# Minibinder mutations at the interface with a Bacteroides bL12 domain protein

The target is a Bacteroides protein containing the C-terminal domain of large ribosomal subunit protein bL12. Its binding site is mostly helical, with nonpolar Met53, Leu54 and Leu64 among the basic Lys49, Arg51, Lys57, Lys58, Lys65 and Lys68.

Target sequence: MFSSCSNEENVIDSDENSVEFIDQSKQFDNEDRSTYNIILVGLQNPDYKTRVMLEIKKLFMYDLKTAKYLVEQAPSFLGKTTTEASSWYVSRLVDAGAKVRLE

Starting binder, 92 residues: SMSFEELLAAFLEVLLDLGDSTENPKLKKVLKDFIKEIDNVDFDDNEELAESFKSFMKEFERVVEEEGIDEEDPEISILIKLLRELIKRLSN

A model of the two together, with the target as the first chain:
Amino acid sequence: MFSSCSNEENVIDSDENSVEFIDQSKQFDNEDRSTYNIILVGLQNPDYKTRVMLEIKKLFMYDLKTAKYLVEQAPSFLGKTTTEASSWYVSRLVDAGAKVRLE
Amino acid sequence: SMSFEELLAAFLEVLLDLGDSTENPKLKKVLKDFIKEIDNVDFDDNEELAESFKSFMKEFERVVEEEGIDEEDPEISILIKLLRELIKRLSN
């Protein structure tokens, strides 16, 4: 039986150096992460900027100016998602041309 | 009824759809070039937006006429209608 430590991020947070220790602690879990932050990392290609802006607007109910700002400021926080909905958000954003990360 | 931002978003959707679907290379280039231009325009700068839209409208209409593209095509017609409304809204 593995103990899953859902707080490995706390340990990692206190370490600002380049060493990231996210070994296999999270793999046992099913330790429930009920939500994730959706981070826009960037665009797969600069030509996708407008497509990604429009998708962000639709998914998160931002106005277009805010969506444009979030793309231009990447890496940027787009919103939160539940674990259940996460694949839907990621799929829509990636299909539009985004690079995204869940945290 | 529709706010300026809603009109702009609708216009951008049609612009992207037409750019993907058109088989006319000159029209596709006009559309793609404008998408790149608008990606870099400050949406709060009404003068810059208006100039970009007016310049695009002239170039778009010129290519449609020169290439014999059907202006009654629904996507062409809708794009022109949205563009005229956007320019109207920016004109004070």

All structures and binding effects are model predictions and may differ from what experiments would show. Each step mutates the working design, the best binder up to that point, and is compared with it.

## Helix 1 and the interface loop

Step 1 introduces Glu5Trp/Leu12Ile in helix 1. Binder Glu5 lies against the like-charged target Asp63 and hydrogen-bonds to the Leu64 backbone, while binder Leu12 touches target Thr50 and Leu54. The pair makes the predicted interaction much weaker. Ile12 keeps both partners, but Trp5 shifts to target Lys65 and loses the hydrogen bond, a plausible part of the cost.

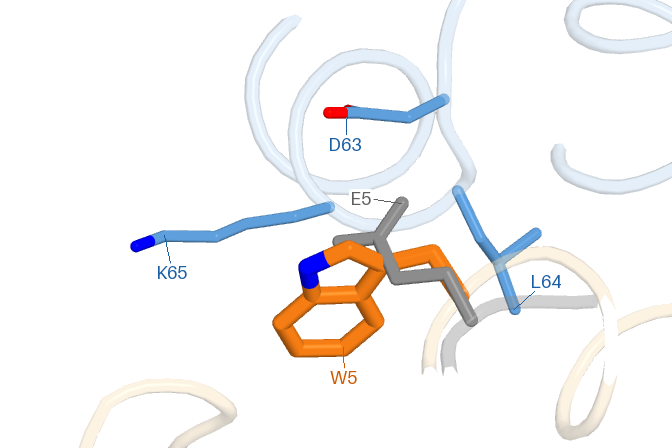
Glu5Trp near target Asp63, Leu64 and Lys65, with the old side chain gray, the new one orange and target residues blue. Here and below, any dashes link polar atoms that lie close in one sampled model; the text follows the consensus of the predictions, so the two can differ.

Step 2 tests Asp20Leu/Asp44Glu. Asp20 in helix 1 forms a salt bridge with target Arg51, and Asp44 in the loop forms one with target Lys65. Predicted binding is sharply reduced. Glu44 preserves its bridge, whereas Leu20 has no lasting contact, which points to the lost charge pair.

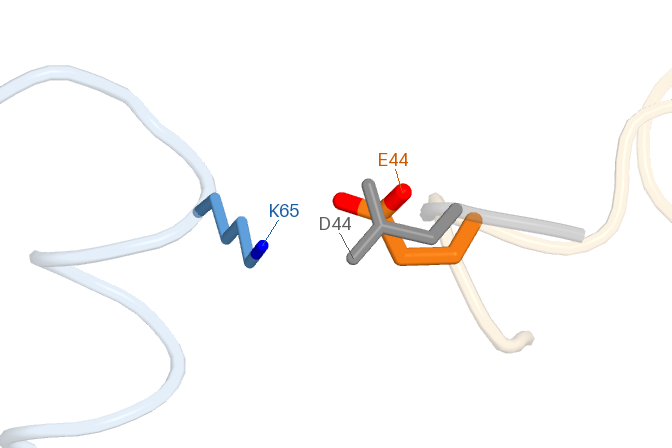
Asp44Glu beside target Lys65.

Step 3 combines Glu5Lys/Glu13Gln/Phe43Asp. Binder Glu13 touches target Leu54 and pairs with Lys58, and Phe43 in the loop rests against target Met53, Leu64, Lys65 and Lys68. The variant appears to fall far below the working design in the model. No reliable pose emerges, so the cause is unresolved, although a carboxylate is a poor substitute for a well-packed ring.

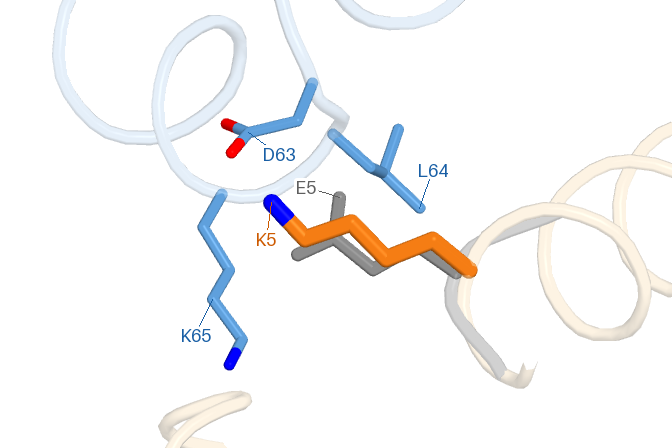
Glu5Lys overlaid on the earlier pose, near target Asp63, Leu64 and Lys65.

## Around target Lys57 and Leu64

Step 4 shortens two helix 1 side chains with Glu5Asp/Ala9Gly. Glu5 sits by target Asp63 and Leu64, and Ala9 touches target Lys57. This binder is predicted to outbind the working design and replaces it. Asp5 keeps the backbone hydrogen bond and gains a salt bridge with Lys57, while Gly9 only grazes target Leu54 and Leu64. Removing the methyl group may let the lysine reach the aspartate, but neither mutation is tested alone.

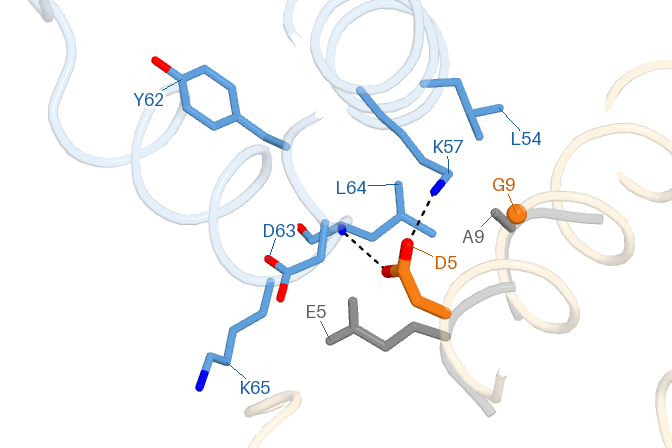
Glu5Asp/Ala9Gly among target Leu54, Lys57, Asp63 and Leu64.

Step 5 makes Leu8Met/Glu13Ala/Ile38Gln. Binder Leu8 contacts target Leu64, Glu13 engages target Leu54 and Lys58, and Ile38 in helix 2 brushes target Lys68. The mutations weaken the computed interaction. Met8 and Gln38 keep similar contacts, but Ala13 loses the salt bridge and most of its packing, making it the likeliest cause.

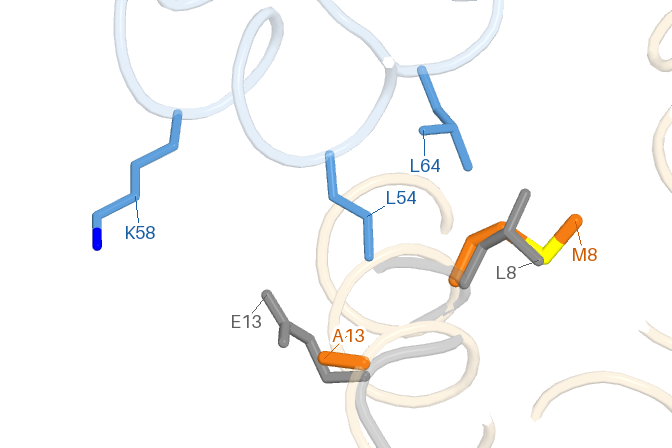
Glu13Ala and Leu8Met near target Leu54, Lys58 and Leu64.

Step 6 introduces Asp5Glu/Phe53Leu. Asp5 pairs with target Lys57, while binder Phe53 in helix 3 has no stable target contact. Modelled binding is reduced. Glu5 retains the hydrogen bond but not the bridge, even with Gly9 present. Side-chain length therefore seems to matter, though Leu53 could also affect the binder's fold.

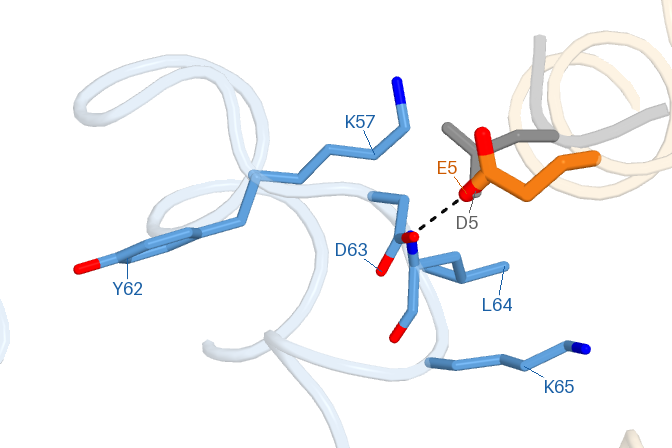
Asp5Glu near target Lys57, Asp63 and Leu64.

Step 7 tests Leu8Lys/Glu13Asp/Asp39Glu. Leu8 and Glu13 meet target Leu64, Leu54 and Lys58, while Asp39 in helix 2 hydrogen-bonds to target Lys49, Thr50 and Lys68. The variant appears far weaker than the working design in the prediction, and its pose is uncertain. The acid swaps conserve charge, so a lysine facing nonpolar Leu64 is the main suspect.

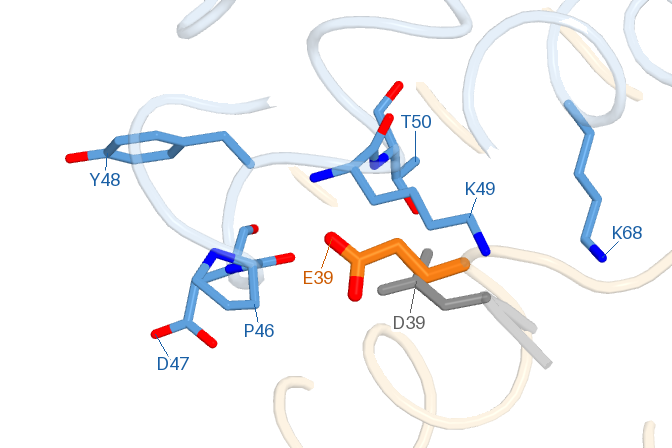
Asp39Glu overlaid on the earlier pose, near target Lys49, Thr50 and Lys68.

## Helix 3

Step 8 changes two binder residues without stable target contacts through Asn46Asp/Glu65Lys. The result is predicted to roughly match the working design, which is retained. Neither new side chain engages the target, which probably explains why the charge changes matter little.

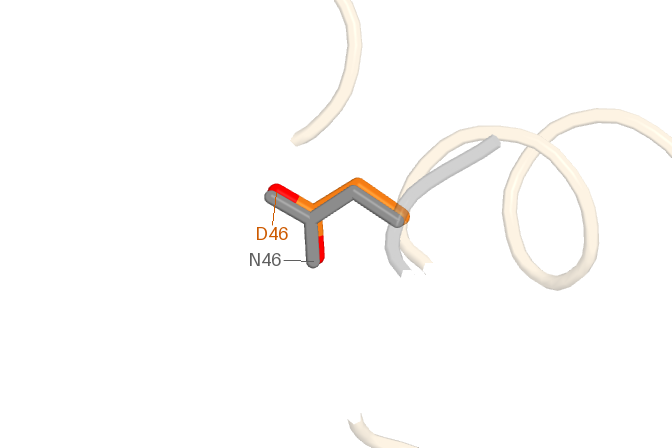
Asn46Asp, with no target residue close enough to draw.

## Helix 1, helix 2 and the loop

Step 9 combines Asp5Asn/Glu6Asp/Leu8Ala. Asp5 bridges to target Lys57, Glu6 has no regular partner, and Leu8 touches target Leu64. The set makes the predicted interaction much weaker. Neutral Asn5 keeps the hydrogen bond but cannot form the bridge, Asp6 only skims Lys57, and Ala8 hardly reaches Leu64. The missing charge at position 5 is a likely contributor.

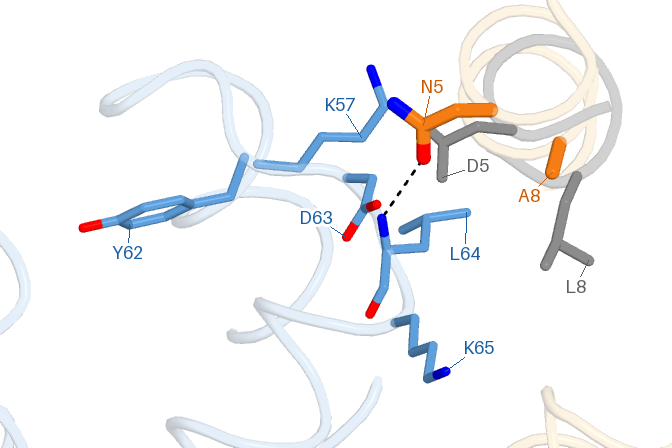
Asp5Asn and Leu8Ala near target Lys57, Asp63 and Leu64.

Step 10 makes Asp5Pro/Val41Ile. Asp5 holds target Lys57 and the Leu64 backbone, and Val41 in the loop makes a backbone hydrogen bond to target Lys68. Computed binding drops steeply. Pro5 merely grazes Lys57 and Ile41 grazes Lys68, so the loss of polar links at both positions probably accounts for the drop.

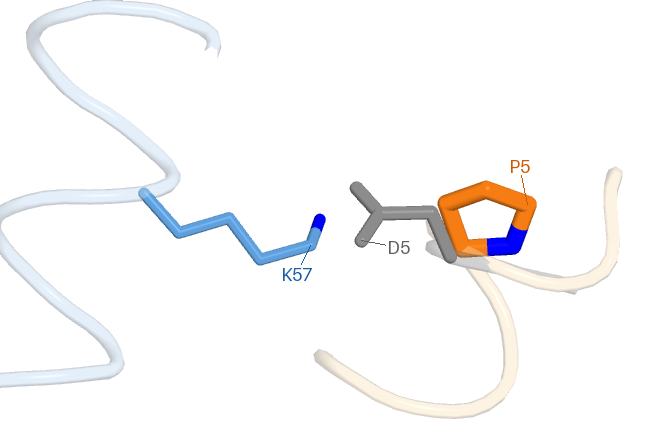
Asp5Pro near target Lys57, with the old binder overlaid on the new pose.

Step 11 introduces Leu8Ala/Asp39Glu/Val41Ala, at positions that contact target Leu64, Lys49, Thr50 and Lys68. The variant appears about equal to the working design in the model and is not adopted. Ala41 keeps its backbone bond, Glu39 adds contacts with Thr50, and binder Leu12 reaches Leu64 as Ala8 recedes. Unless these gains mask a cost, alanine at position 8 is tolerable, which strengthens the case against Asn5 in step 9.

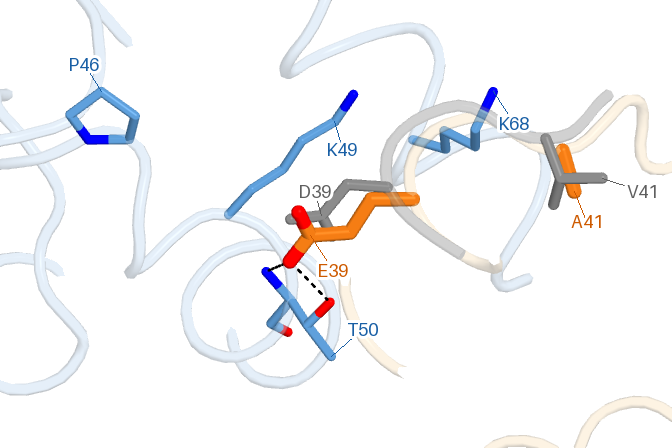
Asp39Glu and Val41Ala near target Lys49, Thr50 and Lys68.

## Around target Thr50 and Arg51

Step 12 places rings along helix 1 with Glu13His/Leu16Trp/Asp20Trp. Glu13 and Asp20 pair with target Lys58 and Arg51, and Leu16 lies against target Thr50 and Arg51. This binder is predicted to underperform the working design. Trp16 trades Thr50 for target Tyr48 and both salt bridges disappear, suggesting that bulk does not make up for charge pairing.

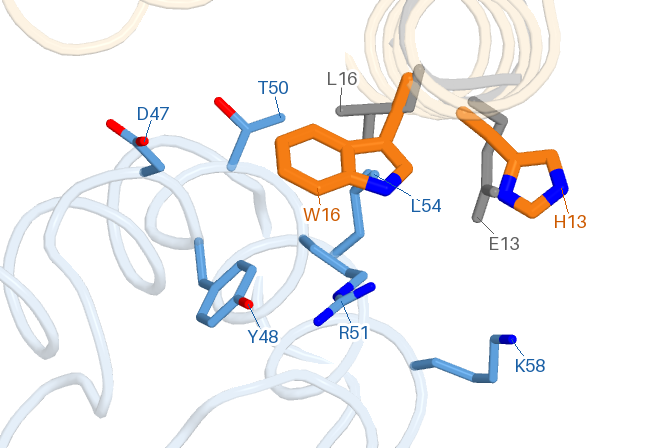
Leu16Trp and Glu13His near target Tyr48, Thr50, Arg51, Leu54 and Lys58.

Step 13 tests Asp5Asn/Leu16Lys, replacing the partner of target Lys57 and the leucine against target Thr50 and Arg51. The pair greatly weakens the modelled interaction and leaves no dependable pose. Removing an acid and adding a base plausibly both work against this positively charged surface.

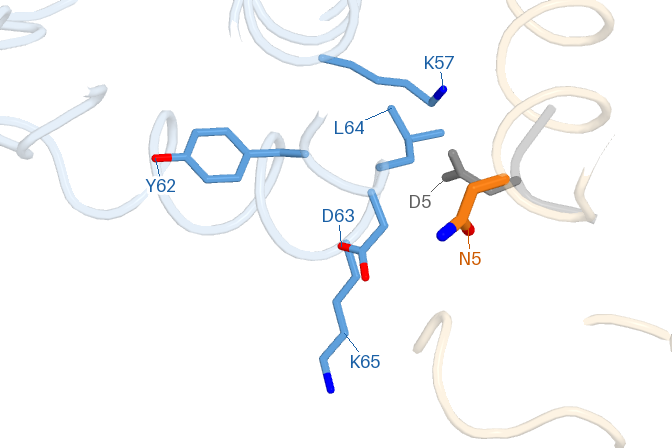
Asp5Asn near target Lys57, Asp63 and Leu64.

## Around target Met53 and Lys68

Step 14 makes Leu8Asn/Ile38Tyr. Leu8 touches target Leu64, and Ile38 lightly contacts target Lys68. Predicted binding is reduced. Asn8 still meets Leu64, while Tyr38 brushes target Thr50, Met53, Leu64 and Lys68 without settling against any. A polar amide may suit the leucine poorly, but the contacts give no clear explanation.

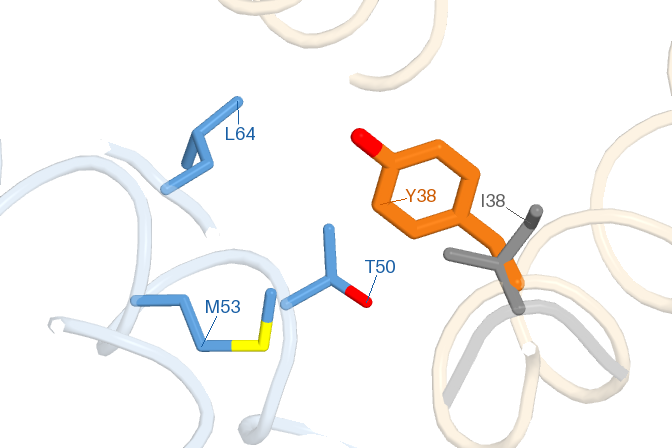
Ile38Tyr near target Thr50, Met53 and Leu64.

Step 15 combines Leu16Pro/Phe43Ile/Asp44Glu. Leu16 contacts target Thr50 and Arg51, Phe43 spans target Met53, Leu64, Lys65 and Lys68, and Asp44 pairs with Lys65. The variant appears far inferior to the working design in the model. Glu44 keeps its bridge and Ile43 loses only Met53, but Pro16 loses both partners and probably distorts helix 1.

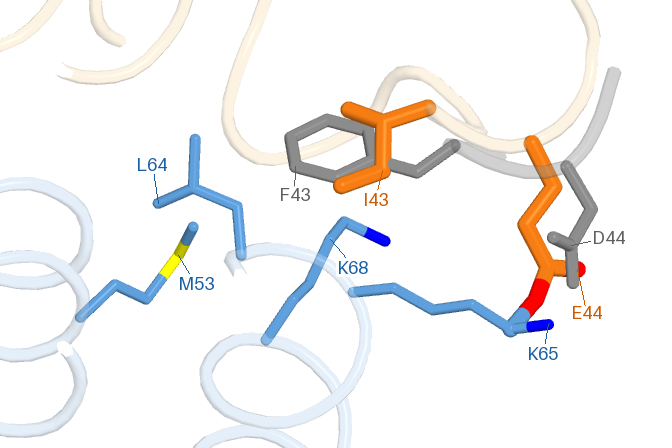
Phe43Ile and Asp44Glu near target Met53, Leu64, Lys65 and Lys68.

Step 16 introduces Lys36Val/Asp39Pro/Ser55Gly. Lys36 in helix 2 and Ser55 in helix 3 have no stable target contact in the working design, while Asp39 bonds to target Lys49, Thr50 and Lys68. This binder is predicted to outbind the working design and is carried forward. Val36 meets target Asp47, and Pro39 keeps the backbone bonds to both lysines while packing against Lys49, Thr50 and Met53. Binder Ile35 and Asn40 gain hydrogen bonds to Thr50 and Lys49, and Gly55 makes no contact. A closer fit of helix 2 is the likely reason, though no mutation is isolated.

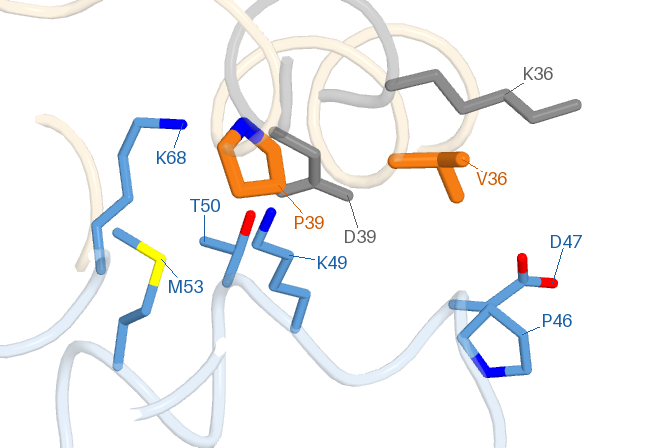
Asp39Pro and Lys36Val near target Asp47, Lys49, Thr50, Met53 and Lys68.

Step 17 tests Leu8Lys/Phe43His, changing two residues that pack against target Leu64. The pair makes the computed interaction much weaker. Lys8 still touches Leu64, but His43 retains only target Lys68, and binder Asp5 loses its bridge. Polar side chains seem ill suited to this nonpolar patch.

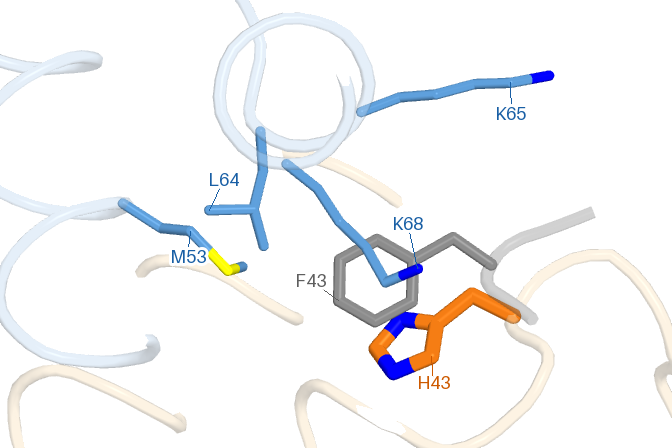
Phe43His near target Met53, Leu64, Lys65 and Lys68.

Step 18 makes Glu13Asp/Phe43Met. Glu13 engages target Leu54 and Lys58, and Phe43 covers the patch around target Leu64. Predicted binding is essentially unchanged, and the working design stays. Asp13 keeps both contacts, and Met43 keeps all but target Met53. An acid and a flexible nonpolar chain evidently suffice, which further implicates Lys8 in step 7.

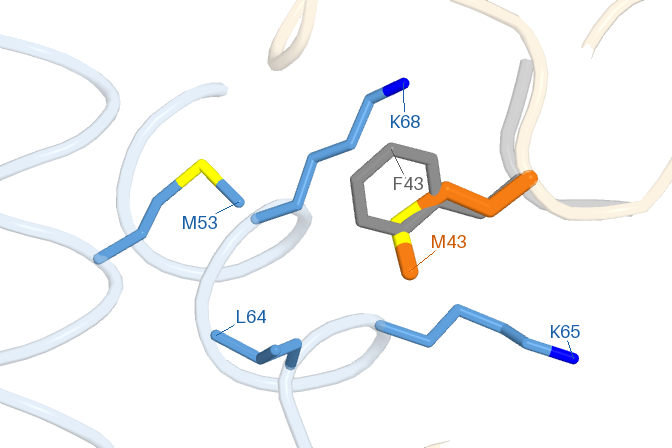
Phe43Met near target Met53, Leu64, Lys65 and Lys68.

Step 19 introduces Leu16Thr/Pro39Val. Leu16 touches target Thr50 and Arg51, while Pro39 meets target Lys49, Thr50, Met53 and Lys68. The variant appears to trail the working design by a wide margin in the model. Thr16 makes only glancing contacts, Val39 loses the backbone bond to Lys68, and binder Val36 leaves target Asp47. Both helices probably fit less closely.

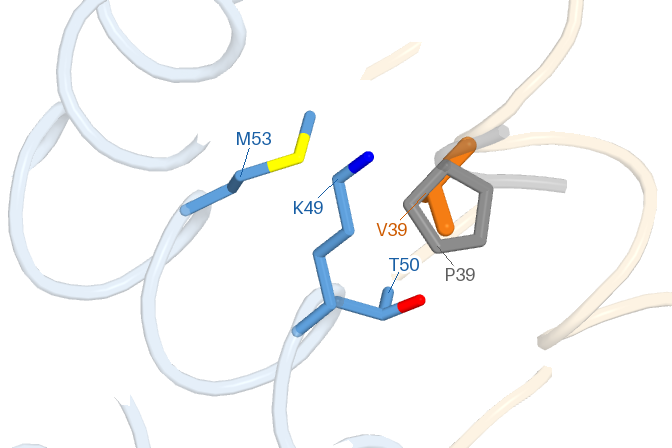
Pro39Val near target Lys49, Thr50 and Met53.

## The complex and what the target wants

The best design is that of step 16, carrying Glu5Asp/Ala9Gly/Lys36Val/Asp39Pro/Ser55Gly. It is predicted to bind more strongly than the starting binder, with a confidently modelled interface.

Final binder: SMSFDELLGAFLEVLLDLGDSTENPKLKKVLKDFIVEIPNVDFDDNEELAESFKGFMKEFERVVEEEGIDEEDPEISILIKLLRELIKRLSN

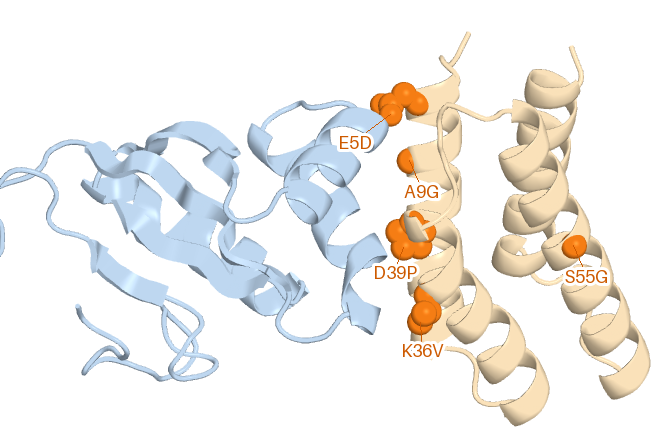
The final complex, with the target pale blue, the binder pale orange and side chains that differ from the start as orange spheres.

The predictions favor acids at binder positions 5, 13, 20 and 44, facing target Lys57, Lys58, Arg51 and Lys65. Position 5 does best as aspartate, together with Gly9, while position 13 accepts either acid.

Between these charge pairs, they favor nonpolar packing: leucines at binder positions 8, 12 and 16 against target Leu64, Thr50 and Arg51, and phenylalanine or methionine at 43. Position 8 can shrink to alanine in at least one combination, whereas every variant replacing Leu16 fares worse. In helix 2 and the loop, the preferred arrangement has Val36 and Pro39, with backbone hydrogen bonds from positions 39 and 41 to target Lys49 and Lys68.

The predictions argue against removing the paired acids, placing lysine at 5, 8 or 16, introducing proline at 5 or 16, and putting polar residues at 43. Because every step changes several residues, these preferences are inferences from combinations.